# Fitting an antibody to an acyl carrier protein

The starting design is an antibody Fv whose heavy and light chains sit against a largely helical surface of an acyl carrier protein from Streptomycetaceae. All structures and binding outcomes here are computed predictions, not laboratory measurements.

Target: MTETRNEVTRPSMTREEIVRALSDIVRDVTDLPSERIDENKAFVADLELDSLRMVQIVVAAEDRFGVTISEEKAWELRTVADAVTWIQDALEPAATHPEHRSRTAGPATSPATGDDR

Starting design: VH: QVQLVQSGAEVKKPGSSVKVSCKASGYTFTRYGTHWVRQAPGQGLEWMGIIIVGLGTLYYNQRFKGRVTITADESTSTAYMELSSLRSEDTAVYYCARSRLLRLILGYWGQGTLVTVSS VL: DIVMTQTPLSLSVTPGQPASISCRSSQSLVISGNNNMLHWYLQKPGQSPQLLIYKASNYYSGVPDRFSGSGSGTDFTLKISRVEAEDVGVYYCMQMVQWPFTFGQGTKLEIK

The predicted pose of the binder on its target:
């Protein structure tokens, strides 16, 4: 009878794993050299991404991490580190993040379903 | 509610210019893309370009390079498309449309502005 | 530029019967995994275009479930399981994977 009731839980990725995965996505989408990409870089100001590349990164990240990024949150994620932190929080089990749980049913699937409101 | 309201129809002579406006309401104008798409009578849709004020994005379809200028006035939430050196084949309905930053889909469209170029 | 080719260009359908429209692109429209940046629009007579399907197969808000999209890579299909009179208009596919964005030529749907 071990911990089947505890389910908790999902194992989260470590921050280092998230940094590596997101950096790989940025590199794959942009063809930027690995050395240009680190946590402190801003997507627009430092990596000089245009809006099309940013959409492509978002699509790849949502797919890779199983998350949905709202439009309002997207405006807060200026650097690679901002994105990593948000992804880390989104992957944590609901029991440790009450605001993550308060994301109720609303259009939980996401504004990404094409609803422009 | 989200709305895109365009300026009225115009009749222009060859060689002149036209500037069509697209006033946005119901959303934060600088956080969304405004696209311009035209449709000649009886023809299909042709993408002309995009502006996203909050990202400094401005991109023109090369087919129109040198003749199209897309601008925006943030204080009035209004985008503009100006087409210069008009020819009769520029007769078309010109649409503005909004996309989200993250999805680049055109979910909201203006009503269209007919520009007729004739002598 | 990515060339988008629709077939057929015109389609006449008896009400209640299915319809199918093909769209082919000159290059792959895949970003990652199964994310195809191919969208479908309907322009009803006298109206602005309206979005029906985004990313090949996802319904936009308010679109009836008799519309469905499928395909990946370079070959895409829009299906209407039972055509109704309100479905009359011109259907366009559009790619948004690289600049400049491009539309197919359009497929005019009419009721017989």
């Amino acid at each position: 009878m071990t911990e089947t009731r505890n389910e908790v839980t999902r194992p989260s990725m470590t921050r280092e794993e998230i940094v590596r995965a997101l950096s790989d996505i940025v590199r794959d989408v942009t063809d930027l050299p690995s050395e240009r990409i680190d946590e402190n870089k801003a997507f627009v100001a430092d990596l000089e991404l245009d809006s099309l590349r940013m959409v492509q990164i978002v699509v790849a990240a949502e797919d890779r991490f199983g998350v949905t990024i709202s439009e309002e949150k997207a405006w807060e994620l200026r650097t690679v580190a901002d994105a990593v932190t948000w992804i880390q929080d989104a992957l944590e089990p609901a029991a440790t993040h009450p605001e993550h749980r308060s994301r109720t049913a609303g259009p939980a699937t996401s504004p990404a379903t094409g609803d422009d409101r | 509610q989200v709305q895109l309201v365009q300026s009225g129809a115009e009749v222009k002579k060859p060689g002149s210019s036209v500037k069509v406006s697209c006033k946005a309401s119901g959303y934060t104008f600088t956080r969304y893309g405004t696209h311009w798409v035209r449709q000649a009578p009886g023809q299909g849709l042709e993408w002309m370009g995009i502006i996203i004020v909050g990202l400094g994005t401005l991109y023109y379809n090369q087919r129109f390079k040198g003749r199209v200028t897309i601008t925006a006035d943030e204080s009035t939430s209004t985008a503009y498309m100006e087409l210069s050196s008009l020819r009769s084949e520029d007769t078309a309905v010109y649409y503005c449309a909004r996309s989200r930053l993250l999805r680049l889909i055109l979910g909201y469209w203006g009503q269209g502005t007919l520009v007729t170029v004739s002598s | 530029d990515i060339v988008m080719t629709q077939t057929p260009l015109s389609l006449s359908v008896t009400p209640g019967q299915p319809a199918s429209i093909s769209c082919r692109s000159s290059q792959s429209l895949v970003i990652s995994g199964n994310n195809n940046m191919l969208h479908w629009y309907l322009q009803k007579p006298g109206q602005s275009p309206q979005l029906l399907i985004y990313k090949a197969s996802n319904y936009y808000s308010g679109v009836p479930d008799r519309f469905s999209g499928s395909g990946s890579g370079t070959d895409f299909t829009l299906k209407i399981s039972r055509v109704e009179a309100e479905d009359v208009g011109v259907y366009y596919c559009m790619q948004m994977v690289q600049w400049p964005f491009t539309f197919g030529q359009g497929t005019k749907l009419e009721i017989k």

Numbering runs sequentially along each chain. Antibody residues are marked heavy or light, and unmarked residues belong to the target.

In CDR-H3, heavy Leu102 rests on Val58, Ile69, Glu71 and Ala74, while heavy Arg100 pairs with acidic Glu71 and Asp116. Heavy Arg31, heavy Leu55 and heavy Leu101 gather around Trp75. The light chain covers the stretch from Asp50 to Ala60.

Each mutant is made from, and compared with, the best design so far, called the working design.

## Around the helices and the acidic tail

Problem: Heavy Thr30 grazes Trp75, heavy Ile52 grazes Ser51, heavy Leu102 sits on the patch around Val58, and light Asn35 touches Val59. Suppose someone swaps in heavy p.Thr30Leu, p.Ile52Tyr and p.Leu102Phe with light p.Asn35Lys. Would that be an upgrade for binding?

Solution: No, the prediction is more of a wash. Heavy Leu30 and heavy Tyr52 settle onto Trp75 and Ser51, heavy Phe102 trades Ile69 for Met54, and light Lys35 keeps Val59. Losses elsewhere, including heavy Leu55 on Trp75, may offset the gains. The start remains the working design.

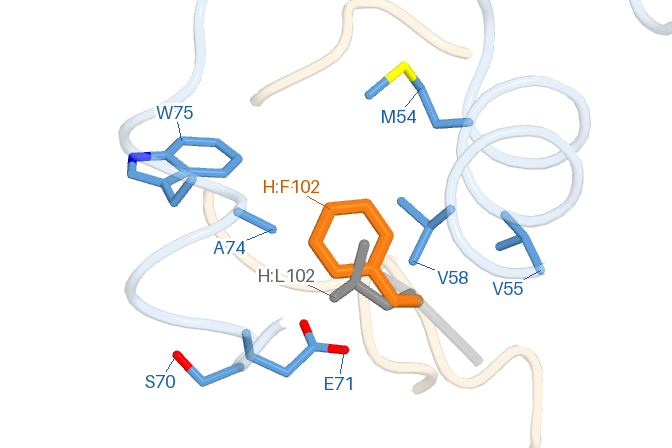
Heavy p.Leu102Phe is shown near Met54, Val58, Glu71 and Ala74, with the old side chain gray, the new one orange and target residues blue. Here and below, any dashes link polar atoms that lie close in one sampled model; the text goes by what most predictions agree on, which may be fewer bonds.

Problem: Heavy Tyr108 lies against Asp116 in the target's tail. True or false: the heavy p.Tyr108Trp mutant binds less tightly than the working design.

Solution: False; predicted binding is roughly equal. Tryptophan makes no lasting contact, suggesting that the tyrosine's contact contributes little.

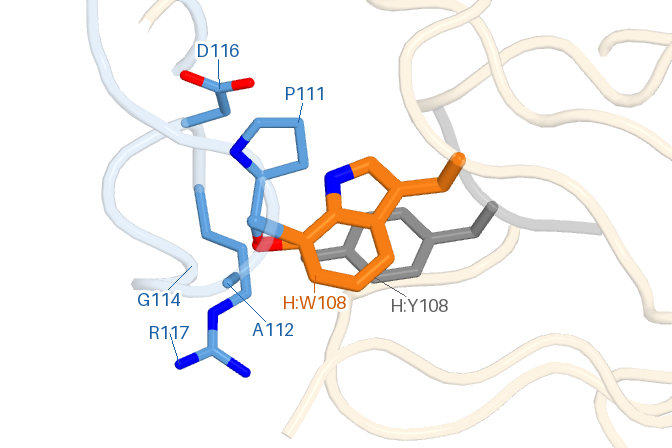
Heavy p.Tyr108Trp is shown with Pro111, Ala112, Asp116 and Arg117.

Problem: Light Tyr60, in CDR-L2, brushes Gly114, Asp115 and Asp116. Is binding worse or better with light p.Tyr60Arg?

Solution: Neither; it is predicted to be unchanged. The arginine finds no steady partner, and heavy Arg100 loses its salt bridge to Asp116. A positive charge near acids does not necessarily pair with them.

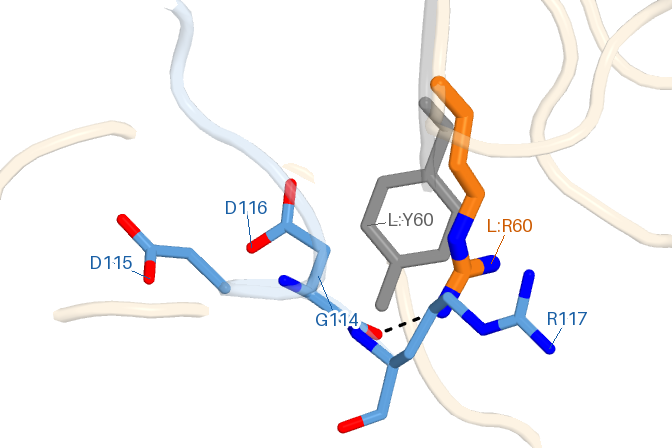
Light p.Tyr60Arg is shown with the tail from Gly114 to Arg117.

Problem: Heavy Ile105 grazes Asp116, light Ile31 rests on Gln56 and Val59, light Gly33 grazes Asp63, and light Trp99 covers Leu52 while hydrogen bonding to Asp50. Were the binder to carry heavy p.Ile105Ala with light p.Ile31Met, p.Gly33Lys and p.Trp99Ser, how would it fare?

Solution: It is predicted to fare worse than the working design. The complex cannot be modelled reliably, so its new contacts are unknown. Removing the ring from Leu52 is a plausible cause, but no substitution can be singled out.

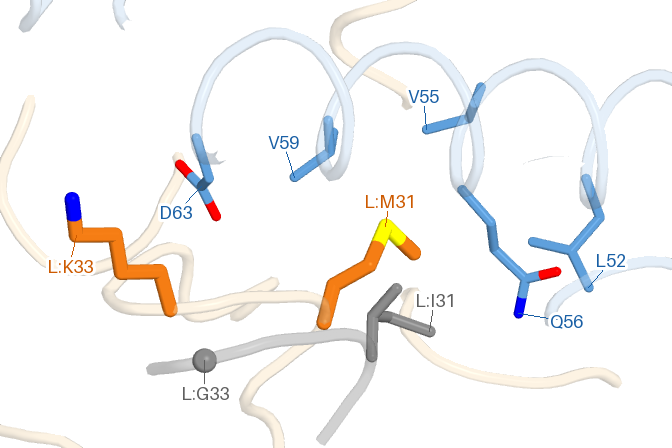
Light p.Ile31Met and p.Gly33Lys are shown with Val55, Gln56, Val59 and Asp63.

## The rim and the Leu52 patch

Problem: Heavy Tyr32, in CDR-H1, has no stable contact with the target. Compare the heavy p.Tyr32Trp mutant with the working design: which binds more tightly?

Solution: Neither; they look equivalent in the prediction. The larger ring also fails to engage the target.

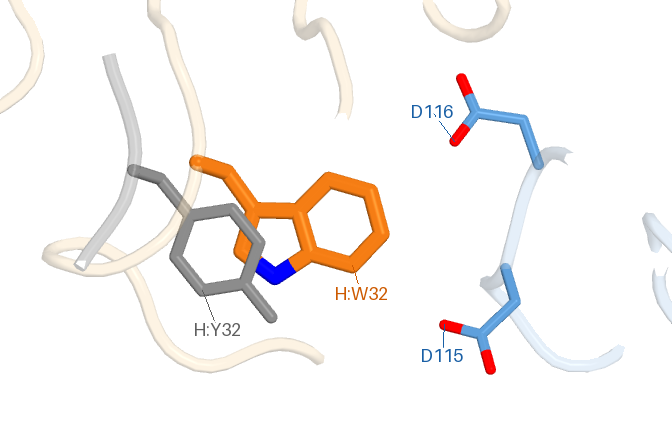
Heavy p.Tyr32Trp is shown with Asp115 and Asp116.

Problem: Light Tyr59, in CDR-L2, also lacks a regular partner. Suppose someone swaps in light p.Tyr59Arg. Would that be an upgrade?

Solution: No, the computed result is a wash. Arginine makes no steady contact either, probably because the target is too far away.

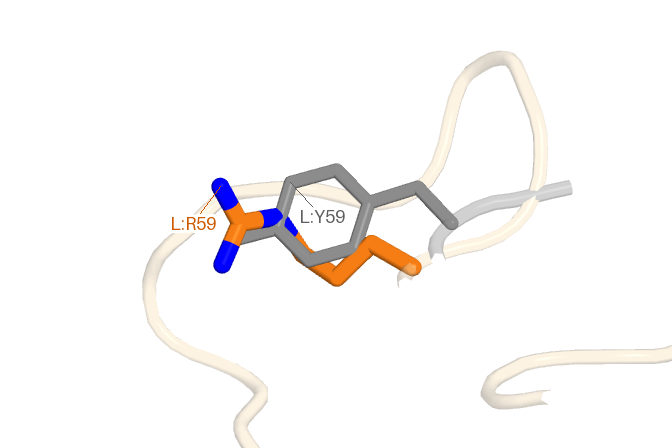
Light p.Tyr59Arg is shown with no target residue near enough to draw.

Problem: Light Trp99, in CDR-L3, lies on Leu52 and hydrogen bonds to Asp50. True or false: the light p.Trp99Tyr mutant binds less tightly than the working design.

Solution: False; modelled binding is about equal. Tyrosine keeps Leu52 but loses the Asp50 bond, while light Asn35 gains a hydrogen bond to Asp63. An aromatic cover for Leu52 may matter more than the bond to Asp50.

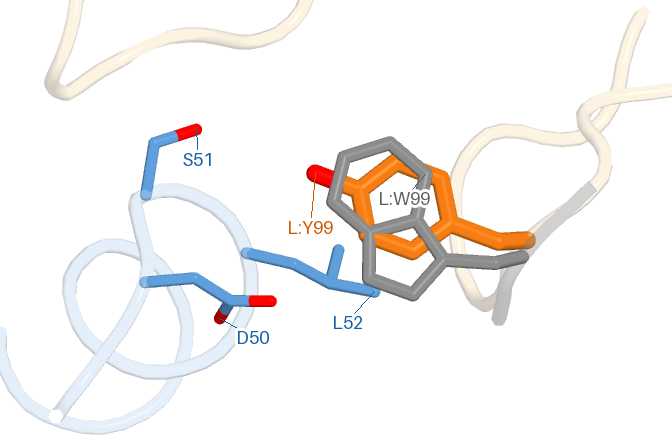
Light p.Trp99Tyr is shown with Asp50, Ser51 and Leu52.

Problem: Neighboring light Gln98 only skims Leu52. Is binding worse or better with light p.Gln98Met?

Solution: Neither; predicted binding holds level. Methionine is more hydrophobic but still only skims Leu52, so it probably buries little extra surface.

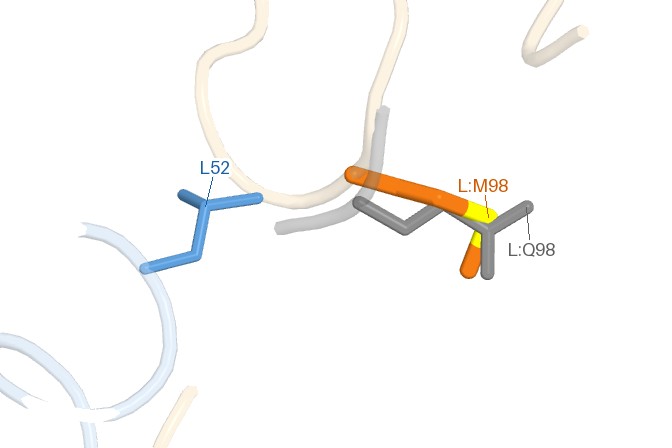
Light p.Gln98Met is shown with Leu52.

## CDR-H3 and its neighbors

Problem: Heavy Arg100 forms salt bridges with Glu71 and Asp116 and hydrogen bonds to the Asp115 backbone. Were the binder to carry heavy p.Arg100Lys, how would it fare?

Solution: Better, by prediction, and this mutant becomes the working design. Lysine keeps the positive charge and lies against Glu71, Asp116 and Arg117, without the salt bridges or hydrogen bond. These contacts do not explain the gain.

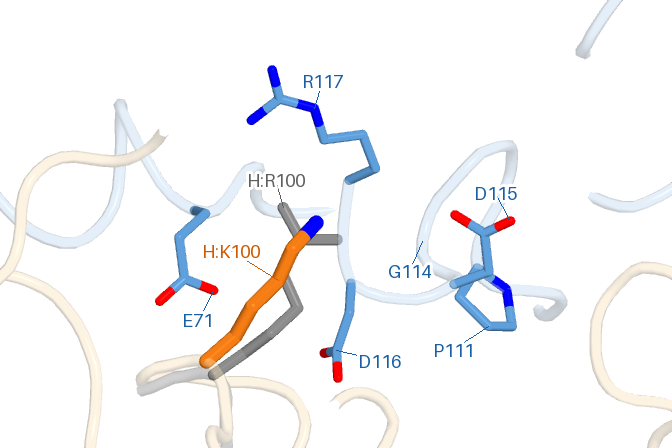
Heavy p.Arg100Lys is shown with Glu71, Asp115, Asp116 and Arg117.

Problem: Light Phe101, in CDR-L3, presses on Leu52. Compare the light p.Phe101Tyr mutant with the working design: which binds more tightly?

Solution: Neither; their predicted binding looks equivalent. Tyrosine eases off Leu52, and light Val97 loses its backbone bond to Gln56. New bonds from heavy Arg103 to Asp115 and Asp116 may compensate.

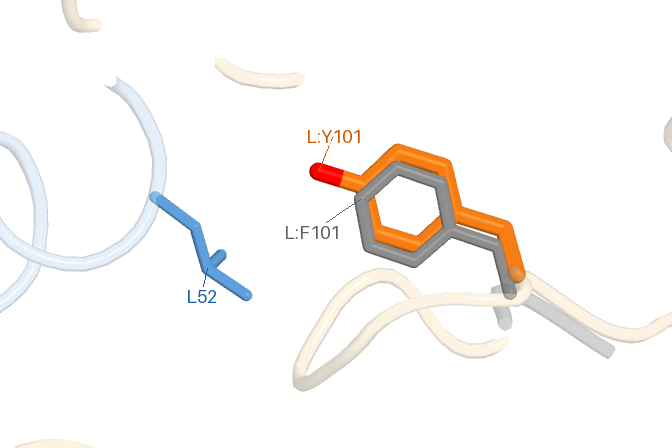
Light p.Phe101Tyr is shown with Leu52.

Problem: Heavy Arg103, paired with Glu62 at the start, now only brushes Glu71, Asp115 and Asp116. Suppose someone swaps in heavy p.Arg103Thr. Would that be an upgrade?

Solution: No, it is predicted to be a wash. Threonine just reaches Val55 and Glu71. The loosely engaged arginine apparently offers little to lose.

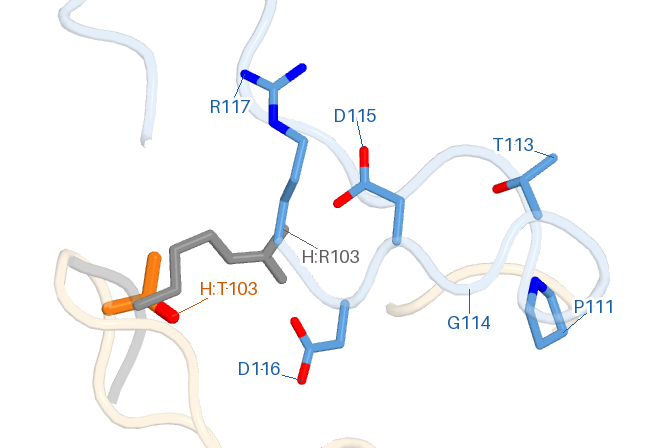
Heavy p.Arg103Thr is shown with Pro111, Thr113, Asp115 and Asp116.

Problem: Heavy Arg103 therefore stays, with the same glancing contacts. True or false: the heavy p.Arg103His mutant binds less tightly than the working design.

Solution: False; computed binding is roughly equal. Histidine grazes Glu62 and Glu71, again suggesting that this position does not need a full positive charge.

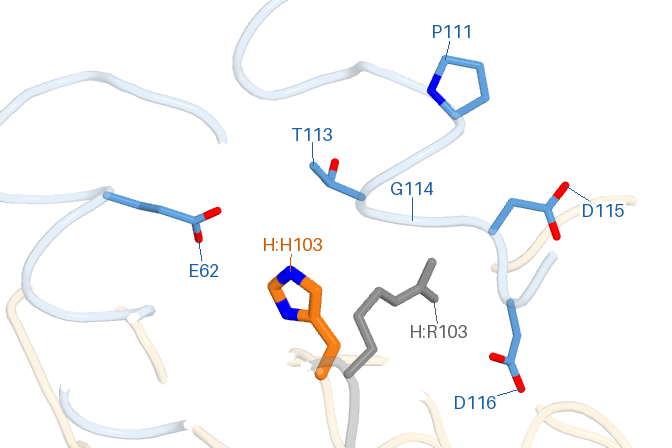
Heavy p.Arg103His is shown with Glu62, Asp115 and Asp116.

Problem: Heavy Leu104 rests on Val55, in a target helix. Is binding worse or better with heavy p.Leu104Ala?

Solution: Worse, the prediction says. Alanine loses hold of Val55, and light Ser32 comes off Ala60, although heavy Tyr108 gains a hydrogen bond to Arg117. A methyl group is probably too short to bury this hydrophobic spot.

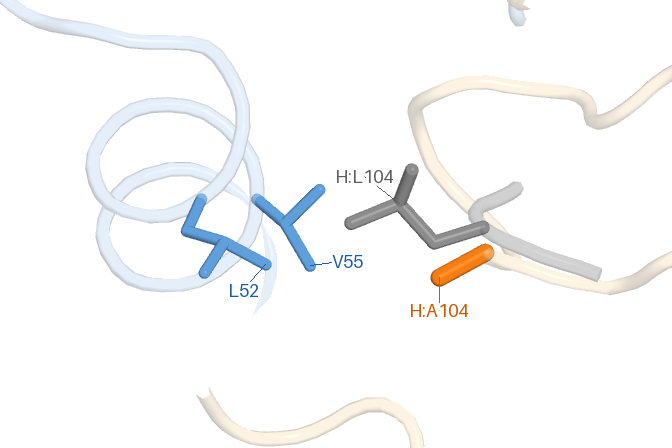
Heavy p.Leu104Ala is shown with Leu52 and Val55.

## Trp75, Glu71 and the surrounding loops

Problem: Heavy Leu55, in CDR-H2, touches Ser51 and Trp75. Were the binder to carry heavy p.Leu55Tyr, how would it fare?

Solution: It is predicted to fare better, and the substitution joins the working design. Tyrosine keeps both contacts and adds Val44 and Met54. Its broad ring likely fills this mostly hydrophobic site more completely.

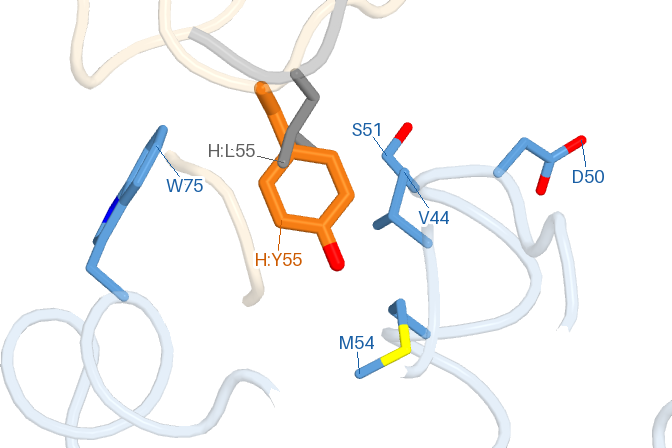
Heavy p.Leu55Tyr is shown with Val44, Ser51, Met54 and Trp75.

Problem: Heavy Tyr32 now hydrogen bonds to the Arg117 backbone. Heavy Leu101 lies on Trp75 and, like heavy Arg103, makes a backbone bond to Glu71, while light Gln98 skims Leu52. Compare the working design with a mutant carrying heavy p.Tyr32Phe, p.Leu101Phe and p.Arg103Tyr plus light p.Gln98Tyr: which binds more tightly?

Solution: The working design is predicted to. Heavy Phe32 and heavy Tyr103 lose their positions' hydrogen bonds, heavy Phe101 adds Ala74, and light Tyr98 still skims Leu52. Lost bonds or extra bulk in CDR-H3 could be responsible, but the effects cannot be separated.

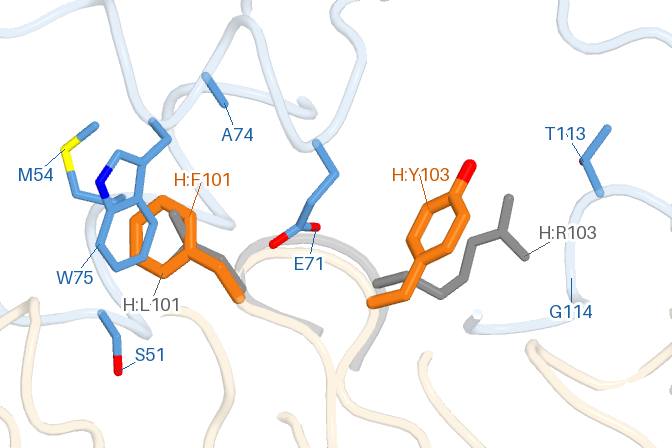
Heavy p.Leu101Phe and p.Arg103Tyr are shown with Glu71, Ala74, Trp75 and Thr113.

Problem: Heavy Tyr32 bonds to the Arg117 backbone, and heavy Lys100 touches Glu71 and Asp116 while bonding to the backbones of Asp115 and Arg117. Light Leu29 has no steady partner, and light Ile31 rests on Gln56 and Val59. Suppose someone swaps in heavy p.Tyr32Asn and p.Lys100Arg with light p.Leu29Val and p.Ile31Met. Would that be an upgrade?

Solution: Yes, a predicted upgrade, and all four enter the working design. Heavy Arg100 forms a salt bridge with Glu72, light Met31 adds Val55, and heavy Asn32 and light Val29 make no lasting contact. The new contacts may help, but no substitution earns the credit alone. Since lysine earlier beats arginine at heavy position 100, either the preference depends on context or the other changes outweigh a cost.

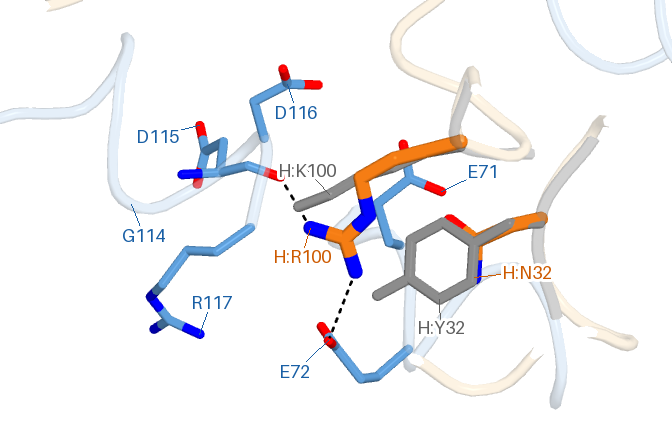
Heavy p.Lys100Arg and p.Tyr32Asn are shown with Glu71, Glu72, Asp115 and Asp116.

Problem: Heavy Leu101 still lies on Trp75, with a backbone bond to Glu71. True or false: the heavy p.Leu101Lys mutant binds less tightly than the working design.

Solution: True, it is predicted to bind less tightly, so leucine stays. Lysine keeps both interactions, and only the packing of light Trp99 on Asp50 is lost, so the contacts explain little. Partly burying a charge beside Trp75 may be costly.

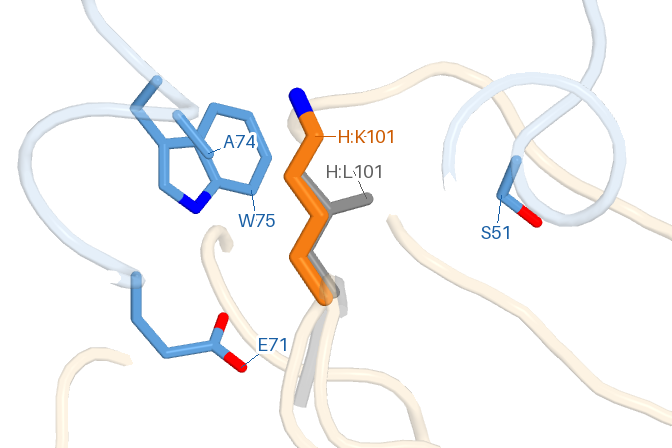
Heavy p.Leu101Lys is shown with Glu71, Ala74 and Trp75.

## The whole interface

The best design overall carries heavy p.Tyr32Asn and p.Leu55Tyr with light p.Leu29Val and p.Ile31Met, and heavy position 100 is arginine again. It is predicted to bind far better than the start, with a confidently modelled interface.

Final design: VH: QVQLVQSGAEVKKPGSSVKVSCKASGYTFTRNGTHWVRQAPGQGLEWMGIIIVGYGTLYYNQRFKGRVTITADESTSTAYMELSSLRSEDTAVYYCARSRLLRLILGYWGQGTLVTVSS VL: DIVMTQTPLSLSVTPGQPASISCRSSQSVVMSGNNNMLHWYLQKPGQSPQLLIYKASNYYSGVPDRFSGSGSGTDFTLKISRVEAEDVGVYYCMQMVQWPFTFGQGTKLEIK

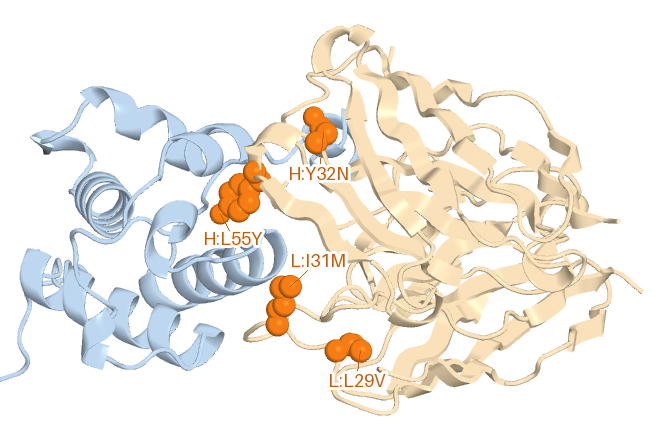
The final complex is shown with the target pale blue, the binder pale orange and side chains that differ from the start as orange spheres.

The predictions favor hydrophobic cover for the target's helices: tyrosine at heavy 55 reaching Val44, Met54 and Trp75, leucine at heavy 101 on Trp75, and leucine at heavy 104 on Val55. Heavy Leu102 and light Met31 extend that cover, though neither is tested alone, and either tryptophan or tyrosine at light 99 serves on Leu52.

Toward Glu71, Glu72 and the acidic tail, the favored designs keep heavy Arg98 and a basic side chain at heavy 100. Extra charge or bulk at the rim brings no predicted gain. The predictions argue against trimming heavy 104 to alanine or placing lysine at heavy 101. Less certainly, since these changes come in groups, they also disfavor removing the ring at light 99 or adding rings at both heavy 101 and heavy 103.